# Side-chain recognition between a minibinder and MraZ

The target is the bacterial transcriptional regulator MraZ: MFRGRYEHTMTDKGRISVPAKFRDVLNDKYGEESLIITNFDRCLIVYPLKEWNEIERRAAELPQFKQEVISFLRHLIGNADDSPIDGQGRILLPQSLRNHAQIKRDVVMIGMLTKFEIWAKEIWDEEESKRAYEEFKRSREILSAQGL

The starting design is a minibinder of 93 residues: GEEEIKRLLKRAKAVIRKLLKVLKEKGFEASDEALKILQEALNAEPSPENVEKFYAAGKVFQELEFKYPSKSEEVRKAAREYMDILDELEDAQ

Predicted structure:
């Protein structure tokens, strides 16, 4: 599963290196698969294709005329892009996705079990330094009934 | 073209020398294999037939960047600089 936090600097052409431990997960659990990158809140989220296919399958089962479903599909599915890992272990972030996440140079990649996130460093630091622990404490109280 | 590749590989050598200096100054360890790969790129003539040696060196930069992310911004910056060169090299081929 994807774990950990990694700082990295994007190249001028928009490539980022996938951390070695994340490449190990891709090779060991998913094989050589395409990655799907899409918008998520204030960041980008990256799925192995096998995980992405399950998301699409479940989304296709939702009531397609409900406004909540339409909004979800437009944001998550409609902005999704294929990004294969190149021979140097890197992925290309399309300009439109970089614009959404406000990624200009420095990024933080964070493992999220079956997926990982890519944040602009400055946005990550803003979110983490001020409110993340208080949200964690609140969430942990709710999730304690689930054994967490 | 070939002249652009030669120019890019000369720049890549300069960044490899920068990385090696940072490793020594900070007391960071690299494996014997990693050092051999970097030295092979440094010893190579900066020409199209040697490009694979510089891609191999790129993997060493990636390994070290993620090994020492909290300890040296200099390693991270050198790695980014090297990856920019590899991007341009890919386009020039």
């Amino acid at each position: 599963m994807f774990r950990g936090r990694y700082e990295h600097t994007m190249t001028d052409k928009g490539r980022i290196s996938v951390p070695a431990k994340f490449r190990d997960v891709l090779n060991d659990k998913y094989g050589e698969e395409s990655l799907i990158i899409t918008n998520f809140d204030r960041c980008l989220i990256v799925y192995p294709l096998k995980e992405w296919n399950e998301i699409e399958r479940r989304a296709a089962e939702l009531p397609q005329f409900k406004q909540e479903v339409i909004s979800f599909l437009r944001h998550l599915i409609g902005n999704a892009d294929d990004s294969p890992i190149d021979g140097q272990g890197r992925i290309l972030l399309p300009q439109s996705l970089r614009n959404h996440a406000q990624i200009k140079r420095d990024v933080v990649m964070i493992g999220m079990l079956t997926k990982f996130e890519i944040w602009a460093k400055e946005i990550w630091d803003e979110e983490e330094s001020k409110r993340a622990y208080e949200e964690f404490k609140r969430s942990r109280e709710i999730l304690s009934a689930q054994g967490l | 073209g070939e002249e652009e590749i030669k120019r890019l590989l000369k720049r890549a050598k300069a960044v490899i020398r920068k990385l090696l200096k940072v490793l020594k100054e900070k007391g960071f360890e690299a494996s014997d294999e990693a050092l051999k790969i970097l030295q092979e790129a440094l010893n190579a003539e900066p020409s199209p037939e040697n490009v694979e040696k510089f891609y191999a060196a790129g993997k060493v930069f990636q390994e070290l960047e993620f090994k020492y992310p909290s300890k040296s911004e200099e390693v991270r910056k050198a790695a980014r600089e090297y990856m920019d060169i590899l991007d341009e090299l890919e386009d020039a081929q």

The site on MraZ is built mostly from strands and loops. The stretch from Tyr6 to Pro19 offers ring-shaped side chains at its ends and a polar middle, where acidic Asp12 sits beside basic Lys13 and Arg15. Target Gln88 and Arg90 lie alongside. The binder faces this surface with helices 3 and 4.

All structures and statements about binding here come from computation, not from experiment. Each variant is compared with the parent sequence, the highest-ranking design up to that point.

## L86Y

Tyrosine in place of Leu86, on binder helix 4, ranks about level with the parent sequence and is not kept. The leucine only grazes target Gln88 and Arg90, whereas the tyrosine rests against Gln88 and hydrogen-bonds to it. Elsewhere, binder Arg76 and Met83 gain contacts while Tyr55 and Gln62 lose packing, so the changes may cancel.

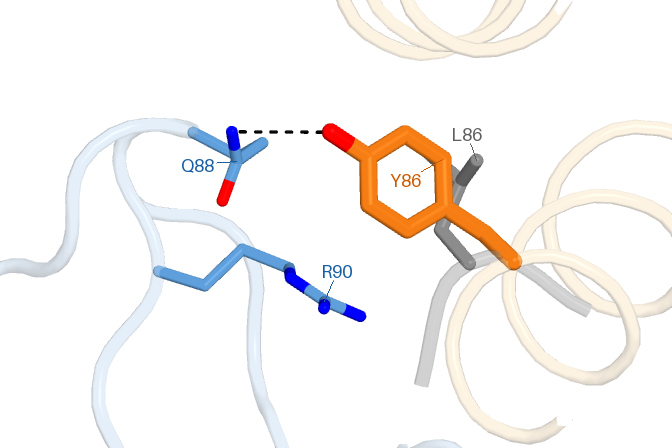
L86Y is shown with the old side chain in gray, the new one in orange, and target Gln88 and Arg90 in blue. Here and below, any dashes link polar atoms that lie close in one sampled model; the text counts only contacts that most of the models share.

## F66Q

The helix 3 mutation F66Q ranks far lower. In the parent sequence, Phe66 nestles among target Tyr6, His8, Ser17, Pro19 and Met109. With glutamine there, the binder cannot be placed reliably on MraZ. A flexible, neutral amide is probably a poor substitute for the broad face of the ring.

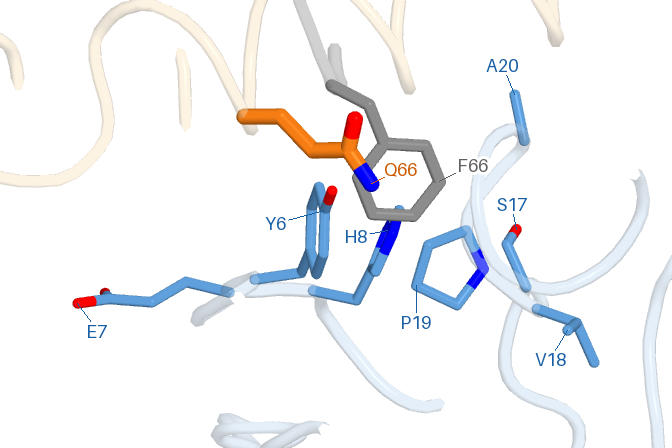
F66Q is shown with target Tyr6 to His8 and Ser17 to Ala20.

## F66K and M83H

Combining F66K with the helix 4 mutation M83H puts the variant far behind in the prediction. It removes both the aromatic ring and the methionine at a position whose backbone hydrogen-bonds to target Arg90. No dependable arrangement of the complex emerges, and the effects of the two mutations cannot be separated.

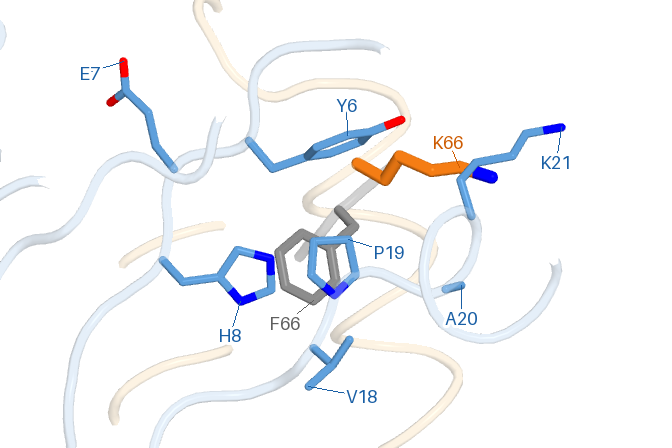
F66K appears among target residues including Tyr6, His8, Pro19 and Lys21.

## M83H and D87N

A variant carrying M83H and D87N, both on helix 4, ranks far lower. Binder Asp87 normally forms salt bridges with target Arg15 and Arg90, hydrogen-bonds to Thr11 and lies against Lys13. Asparagine has a similar shape but lacks the charge that complements this basic patch. That loss is a plausible cause, although His83 may contribute and the variant's placement is uncertain.

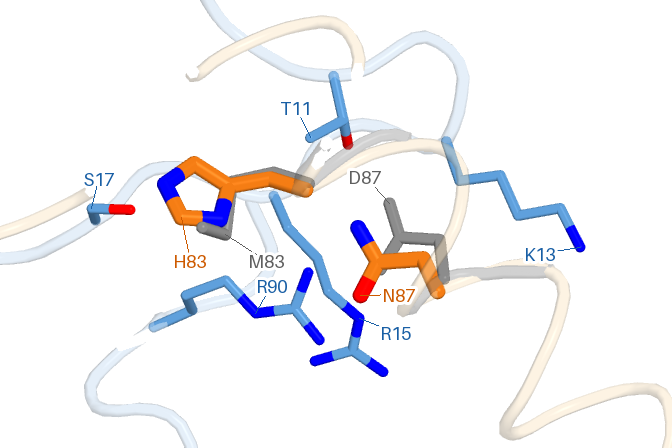
D87N and M83H are laid onto the earlier design's pose, near target Thr11, Lys13, Arg15 and Arg90.

## E65F

With E65F on helix 3, the design comes out far behind in the prediction. Binder Glu65 hydrogen-bonds to target His8, which a phenylalanine side chain cannot do. The variant has no well-defined position on the target, suggesting that a bulky nonpolar ring suits this polar strand poorly.

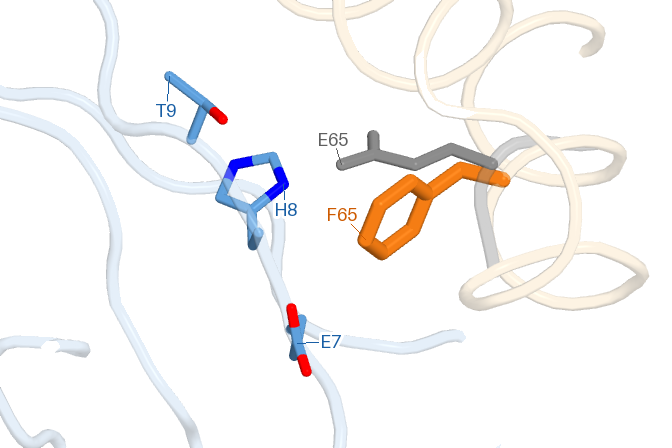
E65F is overlaid on the earlier design's pose beside target Glu7, His8 and Thr9.

## D84N

Changing Asp84 on binder helix 4 to asparagine ranks higher. The aspartate sits against target Thr11 and Asp12 and hydrogen-bonds to the Asp12 backbone, at the price of bringing negative charges together. Asparagine preserves those contacts without the charge, so relief of repulsion is the likely benefit. Binder Arg80 also gains a hydrogen bond to the backbone of target Met10. D84N joins the parent sequence.

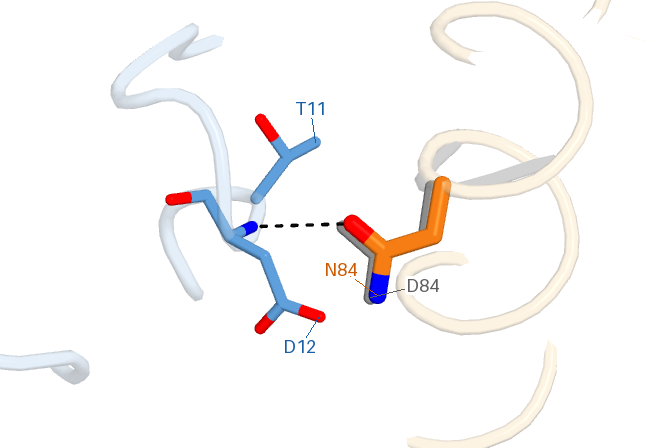
D84N is shown next to target Thr11 and Asp12.

## L86V

The L86V variant comes out ahead in the prediction and is carried forward. Where leucine only brushes target Gln88, the shorter, branched valine settles against it. Nearby, binder Met83 gains packing against target Arg90, and binder Glu90 forms a salt bridge with that same arginine. The smaller side chain may let this part of helix 4 seat more closely.

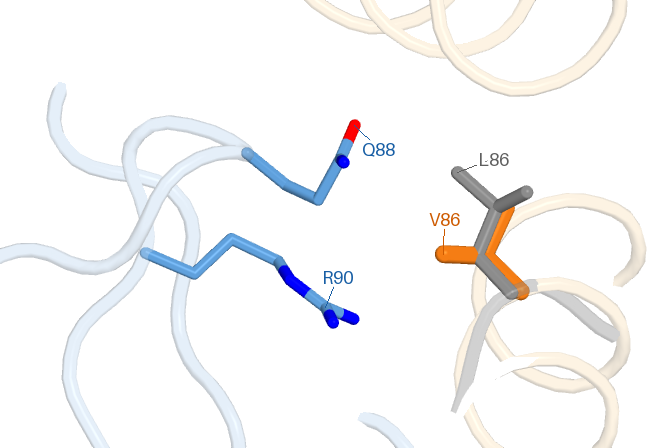
L86V is shown with target Gln88 and Arg90.

## F66D

Aspartate in place of binder Phe66 ranks lower, leaving the parent sequence unchanged. Asp66 still touches target Tyr6 and Pro19 and makes hydrogen bonds to His8 and the Ala20 backbone, but gives up Ser17 and Met109. Binder Glu65 meanwhile shifts its hydrogen bond from target His8 to the Thr9 backbone. The new polar contacts appear to repay only part of the lost packing.

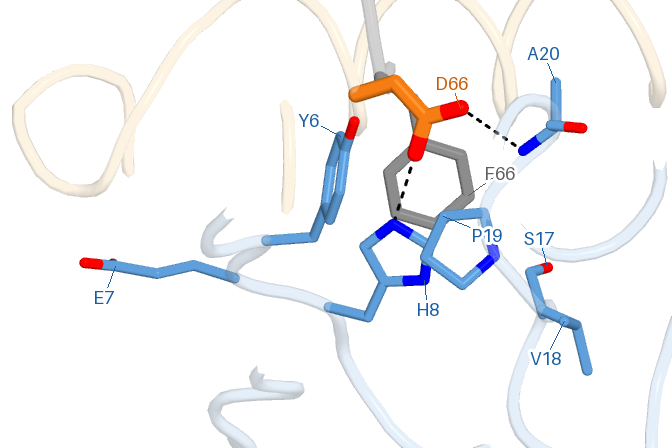
F66D appears with target residues including Tyr6, His8, Pro19 and Ala20.

## M83Q

M83Q falls far behind in the prediction. Binder Met83 lies against target Arg90, and glutamine exchanges that packing for a hydrogen bond. Further along helix 4, Arg76 loses its packing against target Glu7 and His8. An arginine offers a flat face and a hydrocarbon stem as well as polar groups, and covering that surface seems more valuable here than bonding to it.

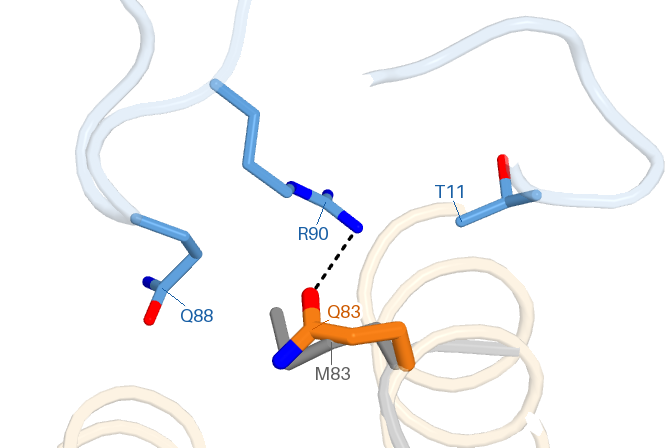
M83Q is shown near target Thr11, Gln88 and Arg90.

## K59N and R80M

Together, K59N on helix 3 and R80M on helix 4 rank lower. Binder position 59 only skims the target loop at Gln88 with either residue. Met80 keeps the arginine's contact with target Thr9 but loses the Asp12 salt bridge, the hydrogen bond to the Met10 backbone and the contact with Arg105. The visible losses are mainly at position 80, but neither mutation is tested alone.

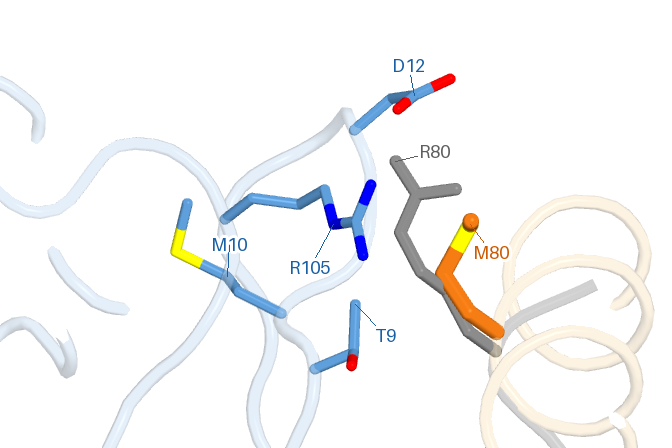
R80M is shown with target Thr9, Met10, Asp12 and Arg105.

## R76M

The helix 4 mutation R76M leaves the ranking essentially unchanged and is not adopted. Methionine lies along target Glu7 and His8 as arginine does, without the salt bridge to Glu7. Packing may therefore be the main contribution here, as exposed salt bridges often give little net benefit in water.

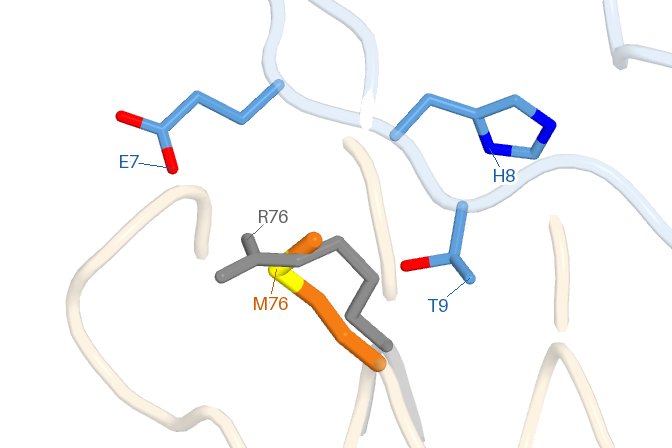
R76M appears beside target Glu7, His8 and Thr9.

## E65A

Trimming binder Glu65 to alanine ranks far lower. The glutamate leans on target His8 and hydrogen-bonds to it, and without it no convincing complex is predicted. Since a small nonpolar residue fares poorly just as a large one does, crowding alone is unlikely to explain this position's sensitivity.

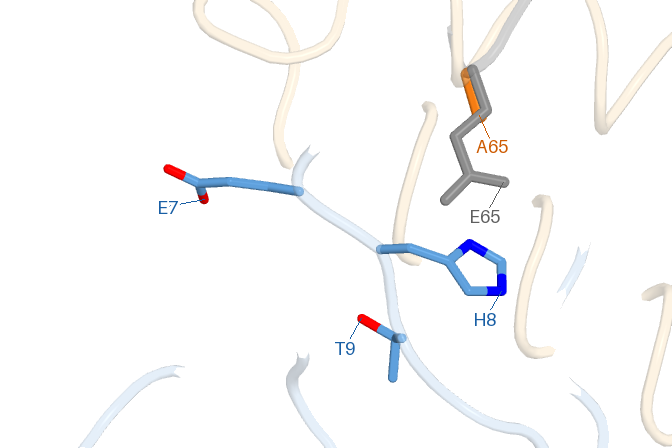
E65A is laid onto the earlier design's pose with target Glu7, His8 and Thr9.

## F66D and P69G

Pairing F66D with P69G on helix 3 comes out ahead in the prediction, and both mutations enter the parent sequence. In place of the ring's broad packing, Asp66 touches target Pro19 and hydrogen-bonds to His8 and the Ala20 backbone. Binder Glu65 again moves its hydrogen bond from target His8 to the Thr9 backbone. Binder Pro69 has no steady contact, and Gly69 scarcely reaches target Glu7. However, binder Ser70 now meets Glu7, and binder Arg76 gains a salt bridge with target Asp106.

F66D alone ranks lower on the same parent sequence, so P69G makes the difference when Asp66 is present. Replacing a rigid proline may free the backbone to fit the site. Whether glycine would help alongside Phe66 is untested.

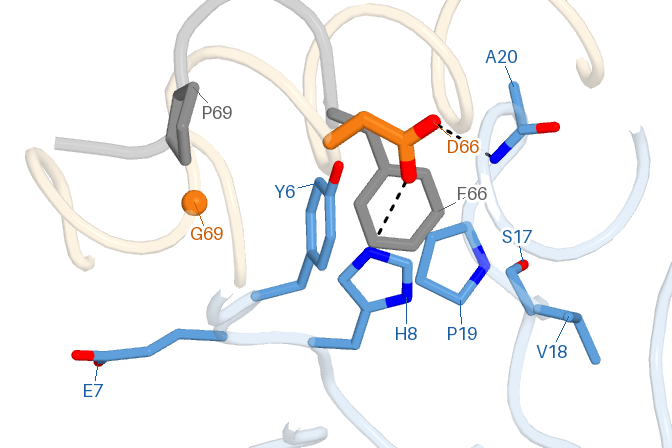
F66D and P69G are shown with target residues including Glu7, His8, Pro19 and Ala20.

## E65Y

E65Y ranks far lower than the new parent sequence. Tyrosine retains the glutamate's contacts with target His8 and the Thr9 backbone, adds packing against Glu7 and Thr9, and hydrogen-bonds to Asp106 and the His8 backbone. Binder Arg76 loses its packing against target Glu7. These contacts do not readily explain so large a drop.

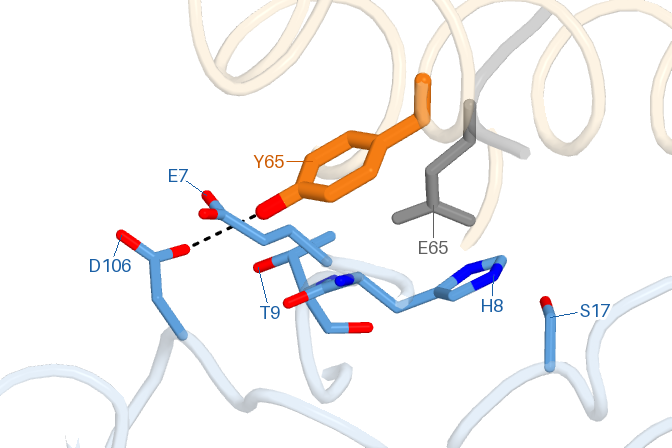
E65Y appears among target Glu7, His8, Thr9, Ser17 and Asp106.

## D87L

Leucine at binder position 87 leaves the design far behind in the prediction. It can supply neither the aspartate's salt bridges to target Arg15 and Arg90 nor its hydrogen bond to Thr11, and the binder's placement becomes unreliable. This single mutation strengthens the inference that the basic patch needs an acidic partner.

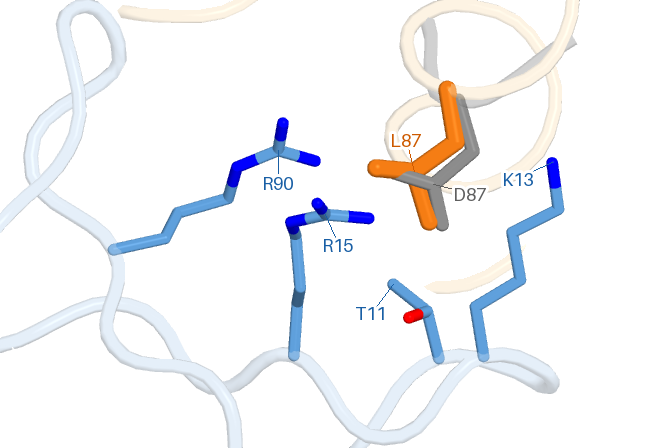
D87L is overlaid on the earlier design's pose near target Thr11, Lys13, Arg15 and Arg90.

## R80V

R80V ranks on a par with the parent sequence and is not retained. Valine sits against target Thr9 and Thr11, giving up the arginine's links to Asp12, Arg105 and the Met10 backbone. It also removes a positive charge close to target Arg105, and binder Val86 regains a contact with target Gln88. These effects may balance, which cautions against blaming the K59N and R80M result on the lost salt bridge alone.

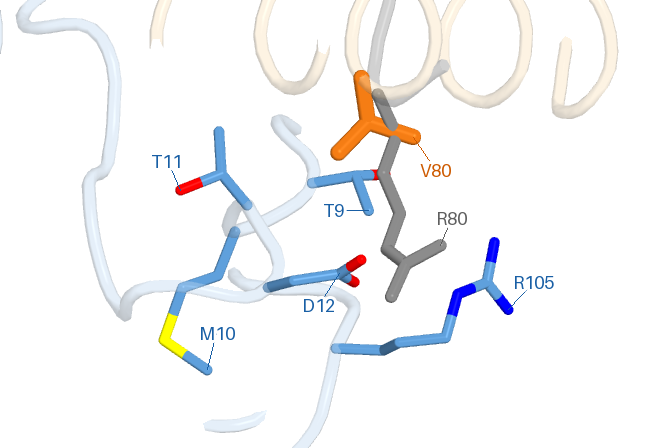
R80V is shown with target Thr9 to Asp12 and Arg105.

## The design with F66D, P69G, D84N and L86V

The best design overall ranks far higher than the start and has a confidently predicted interface: GEEEIKRLLKRAKAVIRKLLKVLKEKGFEASDEALKILQEALNAEPSPENVEKFYAAGKVFQELEDKYGSKSEEVRKAAREYMNIVDELEDAQ

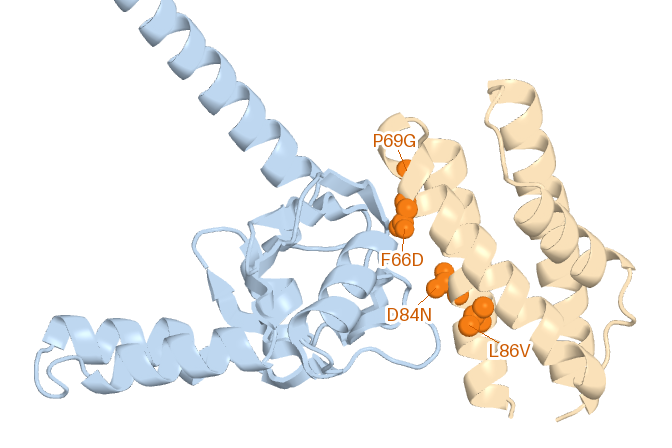
The final complex shows MraZ in pale blue and the binder in pale orange, with side chains that differ from the start as orange spheres.

## What MraZ wants from a binder

On binder helix 4, the predictions favor charge matched to the local surface. Acidic Asp87 faces target Arg15 and Arg90, with binder Glu90 and Asp91 adding salt bridges nearby, while neutral Asn84 faces target Asp12. Nonpolar packing is preferred next to them, with methionine at binder position 83 and compact valine at 86. Binder positions 76 and 80 are more tolerant, accepting methionine and valine respectively in place of arginine.

On helix 3, the predictions favor glutamate at 65, against the target strand bearing His8 and Thr9, and aspartate at 66 when it is accompanied by glycine at 69. With proline at 69, phenylalanine is the best residue tried at 66. The predictions argue against alanine or aromatic rings at binder position 65, glutamine at 66 or 83, aspartate at 84, and loss of the negative charge at 87.